Student: Which surface of the target does this binder cover?

Tutor: It covers an exposed strand and the neighbouring loops of a DUF2690 domain-containing protein from an unclassified Streptomyces. The 79-residue minibinder pairs its first strand with that strand and lays its first helix alongside. All structures and effects here come from computational prediction, not measurement.

Student: The target sequence is: MPAPGRRPHARPYAPLLASLTLLATLGALSVPSAGAAEAQSCRAETCNGLDPLTTHCDIAARTVKFAPLPGGGRLELRWSNMCQANWARVSGVYPGTPIMVENTVNDWQGATAGSSTYSHTPMVDGTHSSRAGADFGRDGVYWTLWA

The starting binder is: KKITIQIESDGDISEKQLNKILNFLKKVLKKYKLDDVEIILIGEFSEETKKDIVKFLKKEAKKYKKKFERKGNRIFLYH

This is the structural model for those sequences.
């Protein structure tokens, strides 16, 4: 199951009919000026620290690297071609497992799923190689390969 | 540079879970002691848990000579 934040943004649709004729903007469903600005994804370095769900960078994103984790969990390095950004996602881990994403230019973002077994980080600039990590304390940090 | 940490909860958390969160924050703040750090609390937290996290972060900010600012569920430790 994706992070809970994905569900609130599952319906970025707009009316297809005449009701959009007053508020239509090119290529995006939005209220005119504010909606266009919020529908604008970040790109590359402007994504640093932003949430992939609220920026819509998660739409059509894919996992480019993954690593199995103790207990059957899965750590994923996510990639958005649209936003040129990466983030980490984890599932099937103990609640509170810390996760992170970093790139080769020292951008870094973190998250912890306090009471959940699923979490994701904010994004890093994806125009540089990056990797995802999950911190298991004394058992060490598990990393994906770089992508 | 700015480091952002999201802490999400979908229900009550135990003291063990709180301690895990605080230990994670302690590690990150030590590693990035020269950087601006933002902590974002997402989801459901009791007021007691938020208070404990904020109190801890105020102490860490002083330890690393950082300014502390809180805007709702967003907490900033910066230079």

Binder Gln6, in the first strand, touches target Pro122 and makes backbone hydrogen bonds with Gly110 and Thr112. Should Q6I be avoided?

Tutor: No, it greatly boosts predicted binding, and this mutant becomes the parent sequence. Ile6 keeps those contacts and adds packing against target Asp51. A nonpolar side chain probably covers this patch better than an amide.

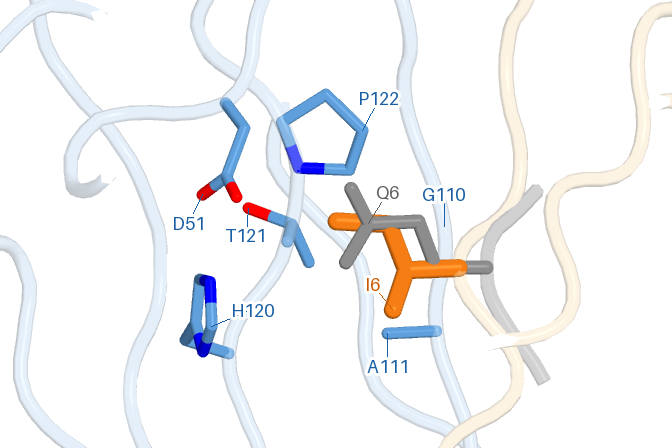
Q6I, with the old side chain gray, the new one orange, and target residues including Asp51 and Pro122 blue. In every panel, a dashed line is a polar contact in that particular model; the text goes by what most predictions agree on, which may be fewer bonds.

Student: In the same strand, binder Ile3 rests on target Trp108. Is predicted binding lower or higher after I3V?

Tutor: Much lower. Val3 still meets Trp108, but binder Thr4 loses target Gly49, and binder Phe24 loses target Ala111. Removing one carbon may loosen packing beyond the mutated site.

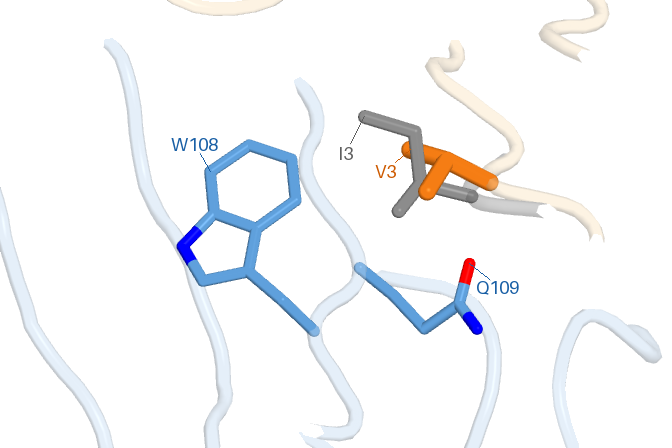
I3V beside target Trp108 and Gln109.

Student: Binder Lys20, in the first helix, touches target Gly96. I only have budget for mutants expected to improve binding. Does K20R qualify?

Tutor: It doesn't; predicted binding is flat, so Lys20 stays. Arg20 hydrogen-bonds to the backbone of target Pro95, while binder Ile5 loses target Trp108. The two changes may cancel.

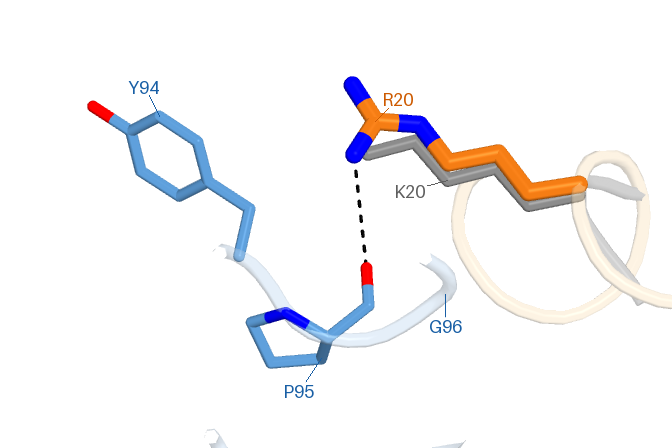
K20R beside target Tyr94, Pro95 and Gly96.

Student: Binder Ile6 lies against target Asp51 and Pro122, while binder Lys31, in the first helix, has no stable contact. Should I6M with K31R be avoided?

Tutor: No, modelled binding improves, and both enter the parent sequence. Met6 keeps the old contacts and also reaches target His120 and Thr121, while Arg31 remains unengaged. Methionine's flexible length is the likelier cause, though the mutations aren't separated.

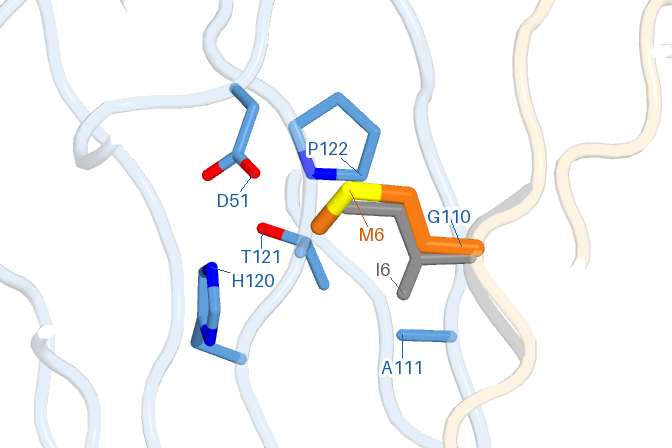
I6M beside target Asp51, His120, Thr121 and Pro122.

Student: The binder's terminal Lys1 forms a salt bridge with target Asp107 and a hydrogen bond to the Val105 backbone. Binder Lys16, in the first helix, has no lasting partner. Is binding lower or higher after K1L with K16S?

Tutor: Far lower, by prediction. Leu1 only grazes target Asn106 and Asp107, Ser16 gains nothing, and binder Ile13 and Gln17 lose target Gly114. The lost charge pairing is a plausible cause, but serine could also weaken the helix.

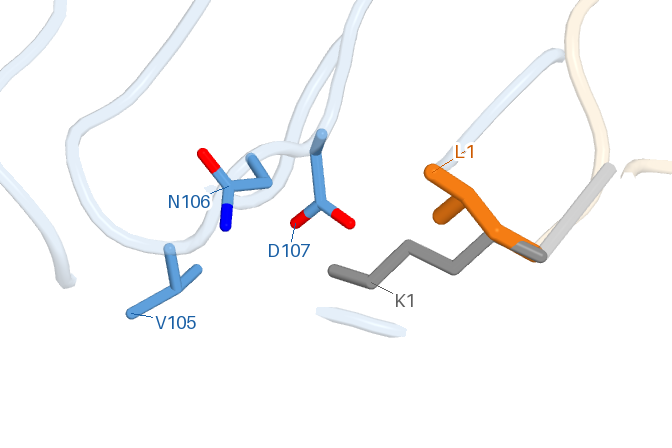
K1L beside target Val105, Asn106 and Asp107.

Student: Binder Phe24, in the first helix, nestles among target Pro98, Trp108, Gly110, Ala111 and Thr112. Binder Ile42, in the second strand, just brushes target His9 and Asp51. Does F24M with I42L earn a place in my budget?

Tutor: It doesn't; expected binding falls sharply. The mutant has no reliable placement on the target, so its contacts can't be read. I suspect the missing aromatic ring, although either mutation could contribute.

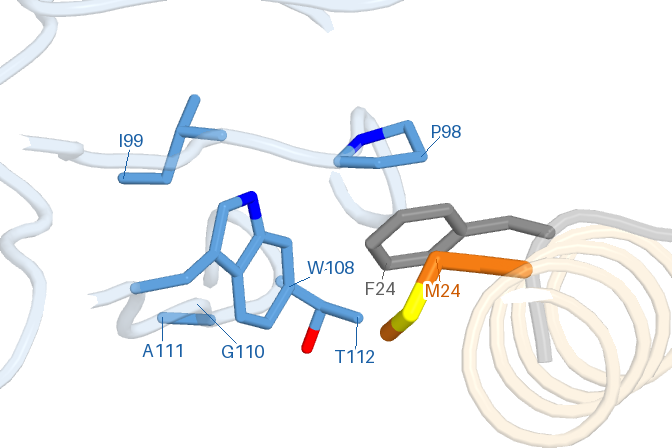
F24M beside target Pro98, Trp108 and Thr112.

Student: Binder Lys51, in the second helix, makes no consistent target contact. Should K51E be avoided?

Tutor: Not necessarily; it's predicted to be neutral, though it isn't carried forward. Glu51 finds no partner either, so the charge reversal is probably too remote to matter.

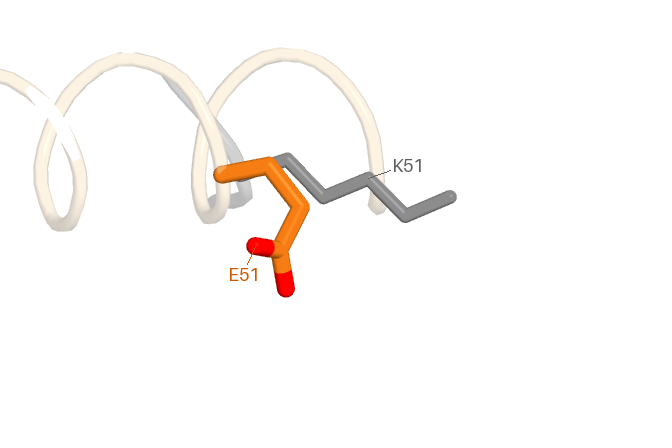
K51E, with no target residue near enough to draw.

Student: Binder Met6 spans target Asp51, His120, Thr121 and Pro122. Is computed binding lower or higher after M6H?

Tutor: Much lower. His6 keeps the backbone bonds, Asp51 and Pro122, but trades His120 and Thr121 for target Ala111. Binder Phe24 also loses target Gly110 and Ala111. A rigid, polar ring apparently cannot follow this surface as methionine does.

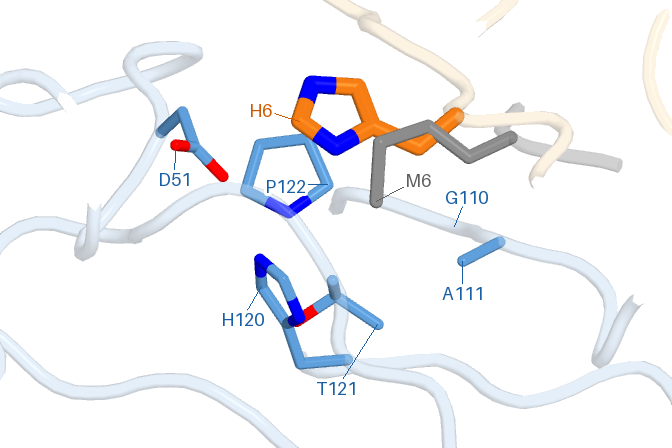
M6H beside target Asp51, Ala111, His120 and Pro122.

Student: Binder Val28, in the first helix, leans on target Trp108, and binder Ile42 skims target His9 and Asp51. Does V28I with I42S qualify for my budget?

Tutor: It doesn't; predicted binding goes down. Ile28 still touches Trp108, and Ser42 has no stable contact. Binder Met6 loses target His120, and binder Phe24 loses target Gly110. Extra bulk might shift the helix, or serine might loosen the binder's fold.

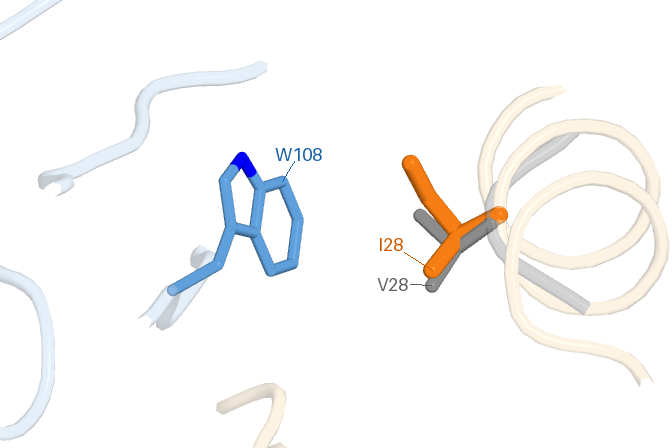
V28I beside target Trp108.

Student: Binder Phe24 fills the space between target Pro98, Trp108 and Gly110 through Thr112. Should F24L be avoided?

Tutor: Yes, modelled binding drops steeply, and no dependable bound arrangement emerges. Leucine is hydrophobic too, so this single mutation suggests the site needs the ring's size or flat shape.

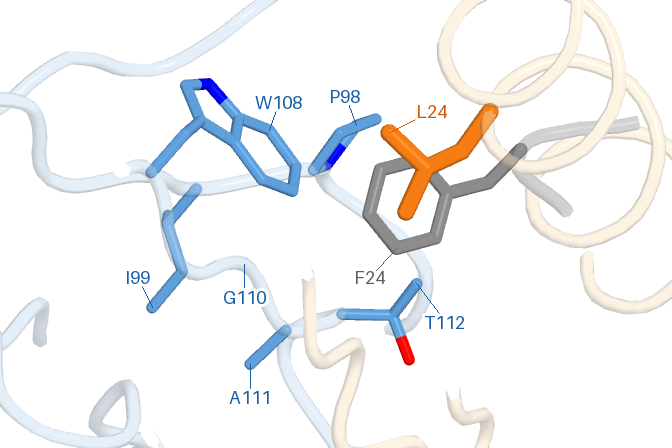
F24L beside target Pro98, Trp108 and Thr112.

Student: Back at binder Met6, which covers target Asp51 and His120 through Pro122, is predicted binding lower or higher after M6L?

Tutor: Far lower. Leu6 retains its backbone bonds but packs only against target Ala111 and Pro122. Binder Glu8 and Ile21 gain some packing, yet Glu8 loses its backbone bond to target Thr112, and binder Thr4 and Ile7 lose contacts too. Leucine's branching seems to direct its bulk away from Asp51, which both isoleucine and methionine reach.

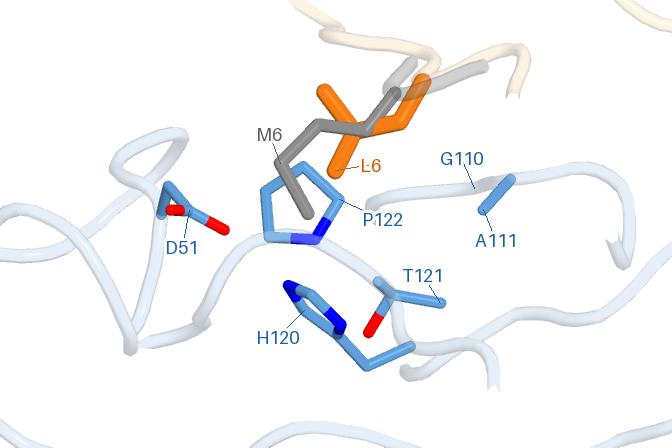
M6L beside target Asp51, Ala111, His120 and Pro122.

Student: Binder Glu8, in the first strand, forms a salt bridge with target Arg7 and backbone bonds with Thr112 and Gly114. Binder Phe24 sits against target Pro98 and Trp108. Is E8R with F24D worth my budget?

Tutor: It isn't; expected binding plunges, leaving no trustworthy placement. Asp24 would bury a charge in a largely nonpolar patch, and Arg8 might repel target Arg7. Their shares can't be separated.

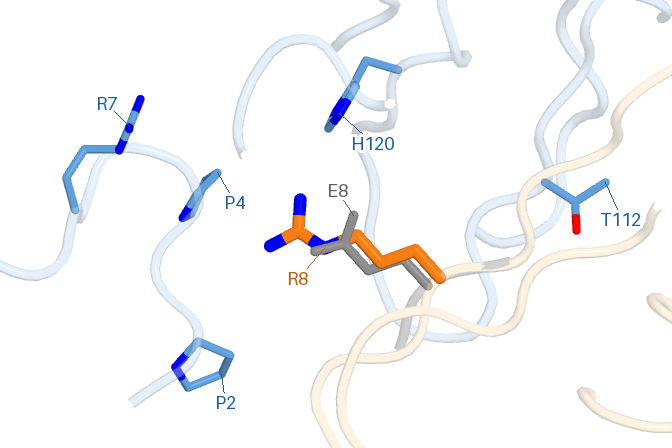
E8R beside target Arg7, Thr112 and His120.

Student: Binder Phe24 and Tyr32, in the loop after the first helix, both touch target Trp108. Should F24L with Y32F be avoided?

Tutor: Yes, predicted binding drops heavily. Phe32 still meets Trp108, but Leu24 keeps only target Pro98. Binder Lys2 gains target Gly49 and Gln109, while binder Met6 loses target Asp51 and His120. F24L alone is similarly damaging, so it could account for this result.

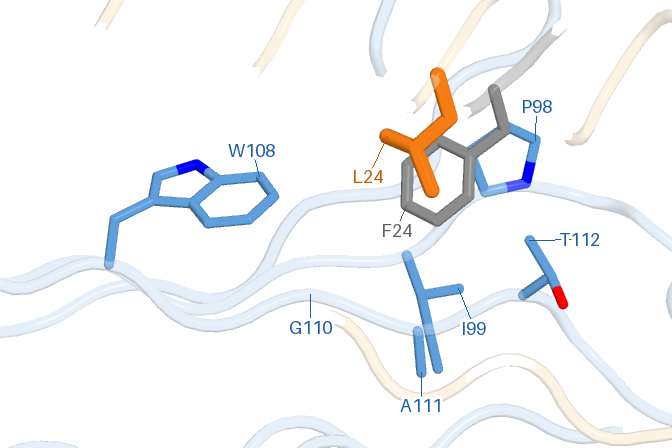
F24L beside target Pro98, Ile99 and Trp108.

Student: With binder Phe24 bridging target Pro98 and the strand from Trp108 to Thr112, is binding lower or higher after F24I?

Tutor: It is computed to be much lower, with the binder's position too uncertain to assign contacts. Like leucine, isoleucine probably cannot replace a broad aromatic face.

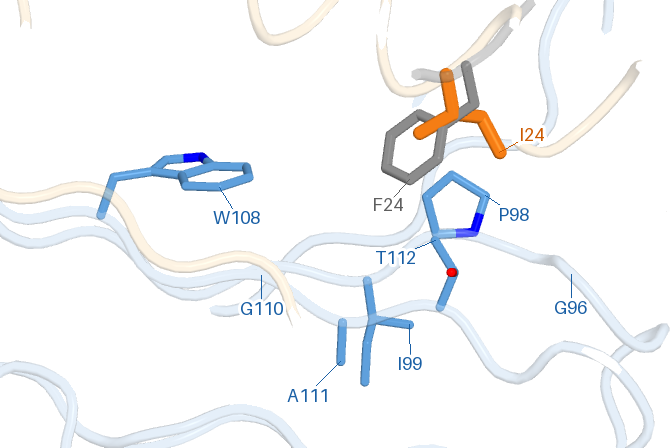
F24I beside target Pro98, Trp108 and Thr112.

Student: Binder Glu8 still pairs with target Arg7 and bonds to the backbone of Thr112 and Gly114. Does E8P qualify for my budget?

Tutor: It qualifies; predicted binding goes up, and Pro8 joins the parent sequence. It packs against Thr112 and Gly114, giving up the salt bridge and backbone bonds. Binder Gln17 gains target Pro95 and binder Ile21 gains target Thr112, while binder Ile7, Asp10 and Ile13 lose contacts. Proline may stiffen the strand's end and let the helix settle closer, but the contacts alone don't explain the gain.

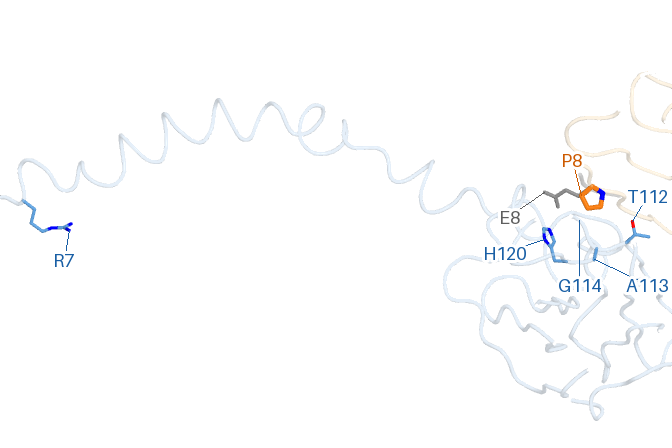
E8P beside target Arg7, Thr112 and Gly114.

Student: In this parent sequence, binder Met6 still touches target Asp51 and His120 through Pro122. Should M6L be avoided here?

Tutor: Yes, modelled binding drops. Leu6 again packs only against target Ala111 and Pro122. Binder Thr4 loses target Gly49, and binder Ile5 loses target Trp108. The same shape mismatch seems likely.

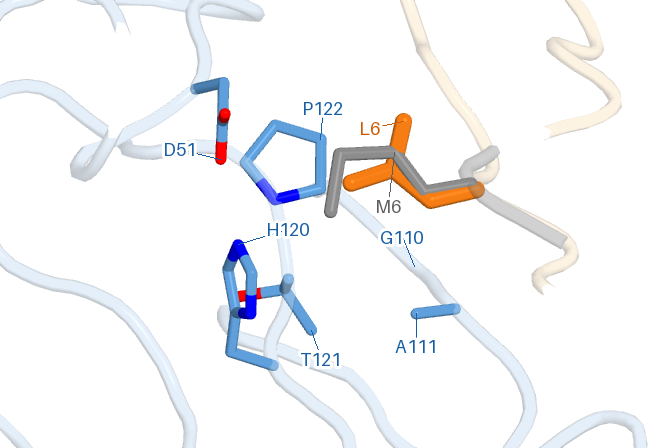
M6L beside target Asp51, Ala111, Thr121 and Pro122.

Student: Which design comes out best overall?

Tutor: The one carrying Q6M, E8P and K31R. It is predicted to bind far better than the start, with a confidently modelled interface.

Its sequence is: KKITIMIPSDGDISEKQLNKILNFLKKVLKRYKLDDVEIILIGEFSEETKKDIVKFLKKEAKKYKKKFERKGNRIFLYH

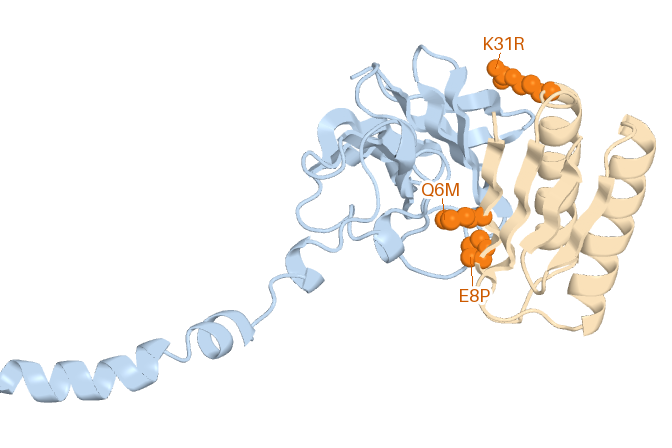
The whole final complex, with the target pale blue, the binder pale orange, and side chains that differ from the start as orange spheres.

Student: So what does this target want from a binder?

Tutor: The predictions favor a strand whose positions 4 and 6 pair with the backbone of target Gly110 and Thr112. Binder position 6 does best with a long, flexible, nonpolar side chain reaching target Asp51 and His120 through Pro122. Methionine beats isoleucine, while glutamine, histidine and leucine fare poorly. At binder position 8, proline is preferred to glutamate despite the lost polar bonds.

They also favor phenylalanine at binder position 24, lying among target Pro98, Trp108 and Thr112, with binder Ile3, Ile5, Val28 and Tyr32 gathered around Trp108. Binder Lys27 adds a salt bridge to target Asp135, though no mutant tests its value. Keeping binder Lys1 looks prudent, but that evidence comes from a double mutant. Above all, the predictions argue against shortening binder Ile3 or replacing the Phe24 ring with an aliphatic or charged side chain.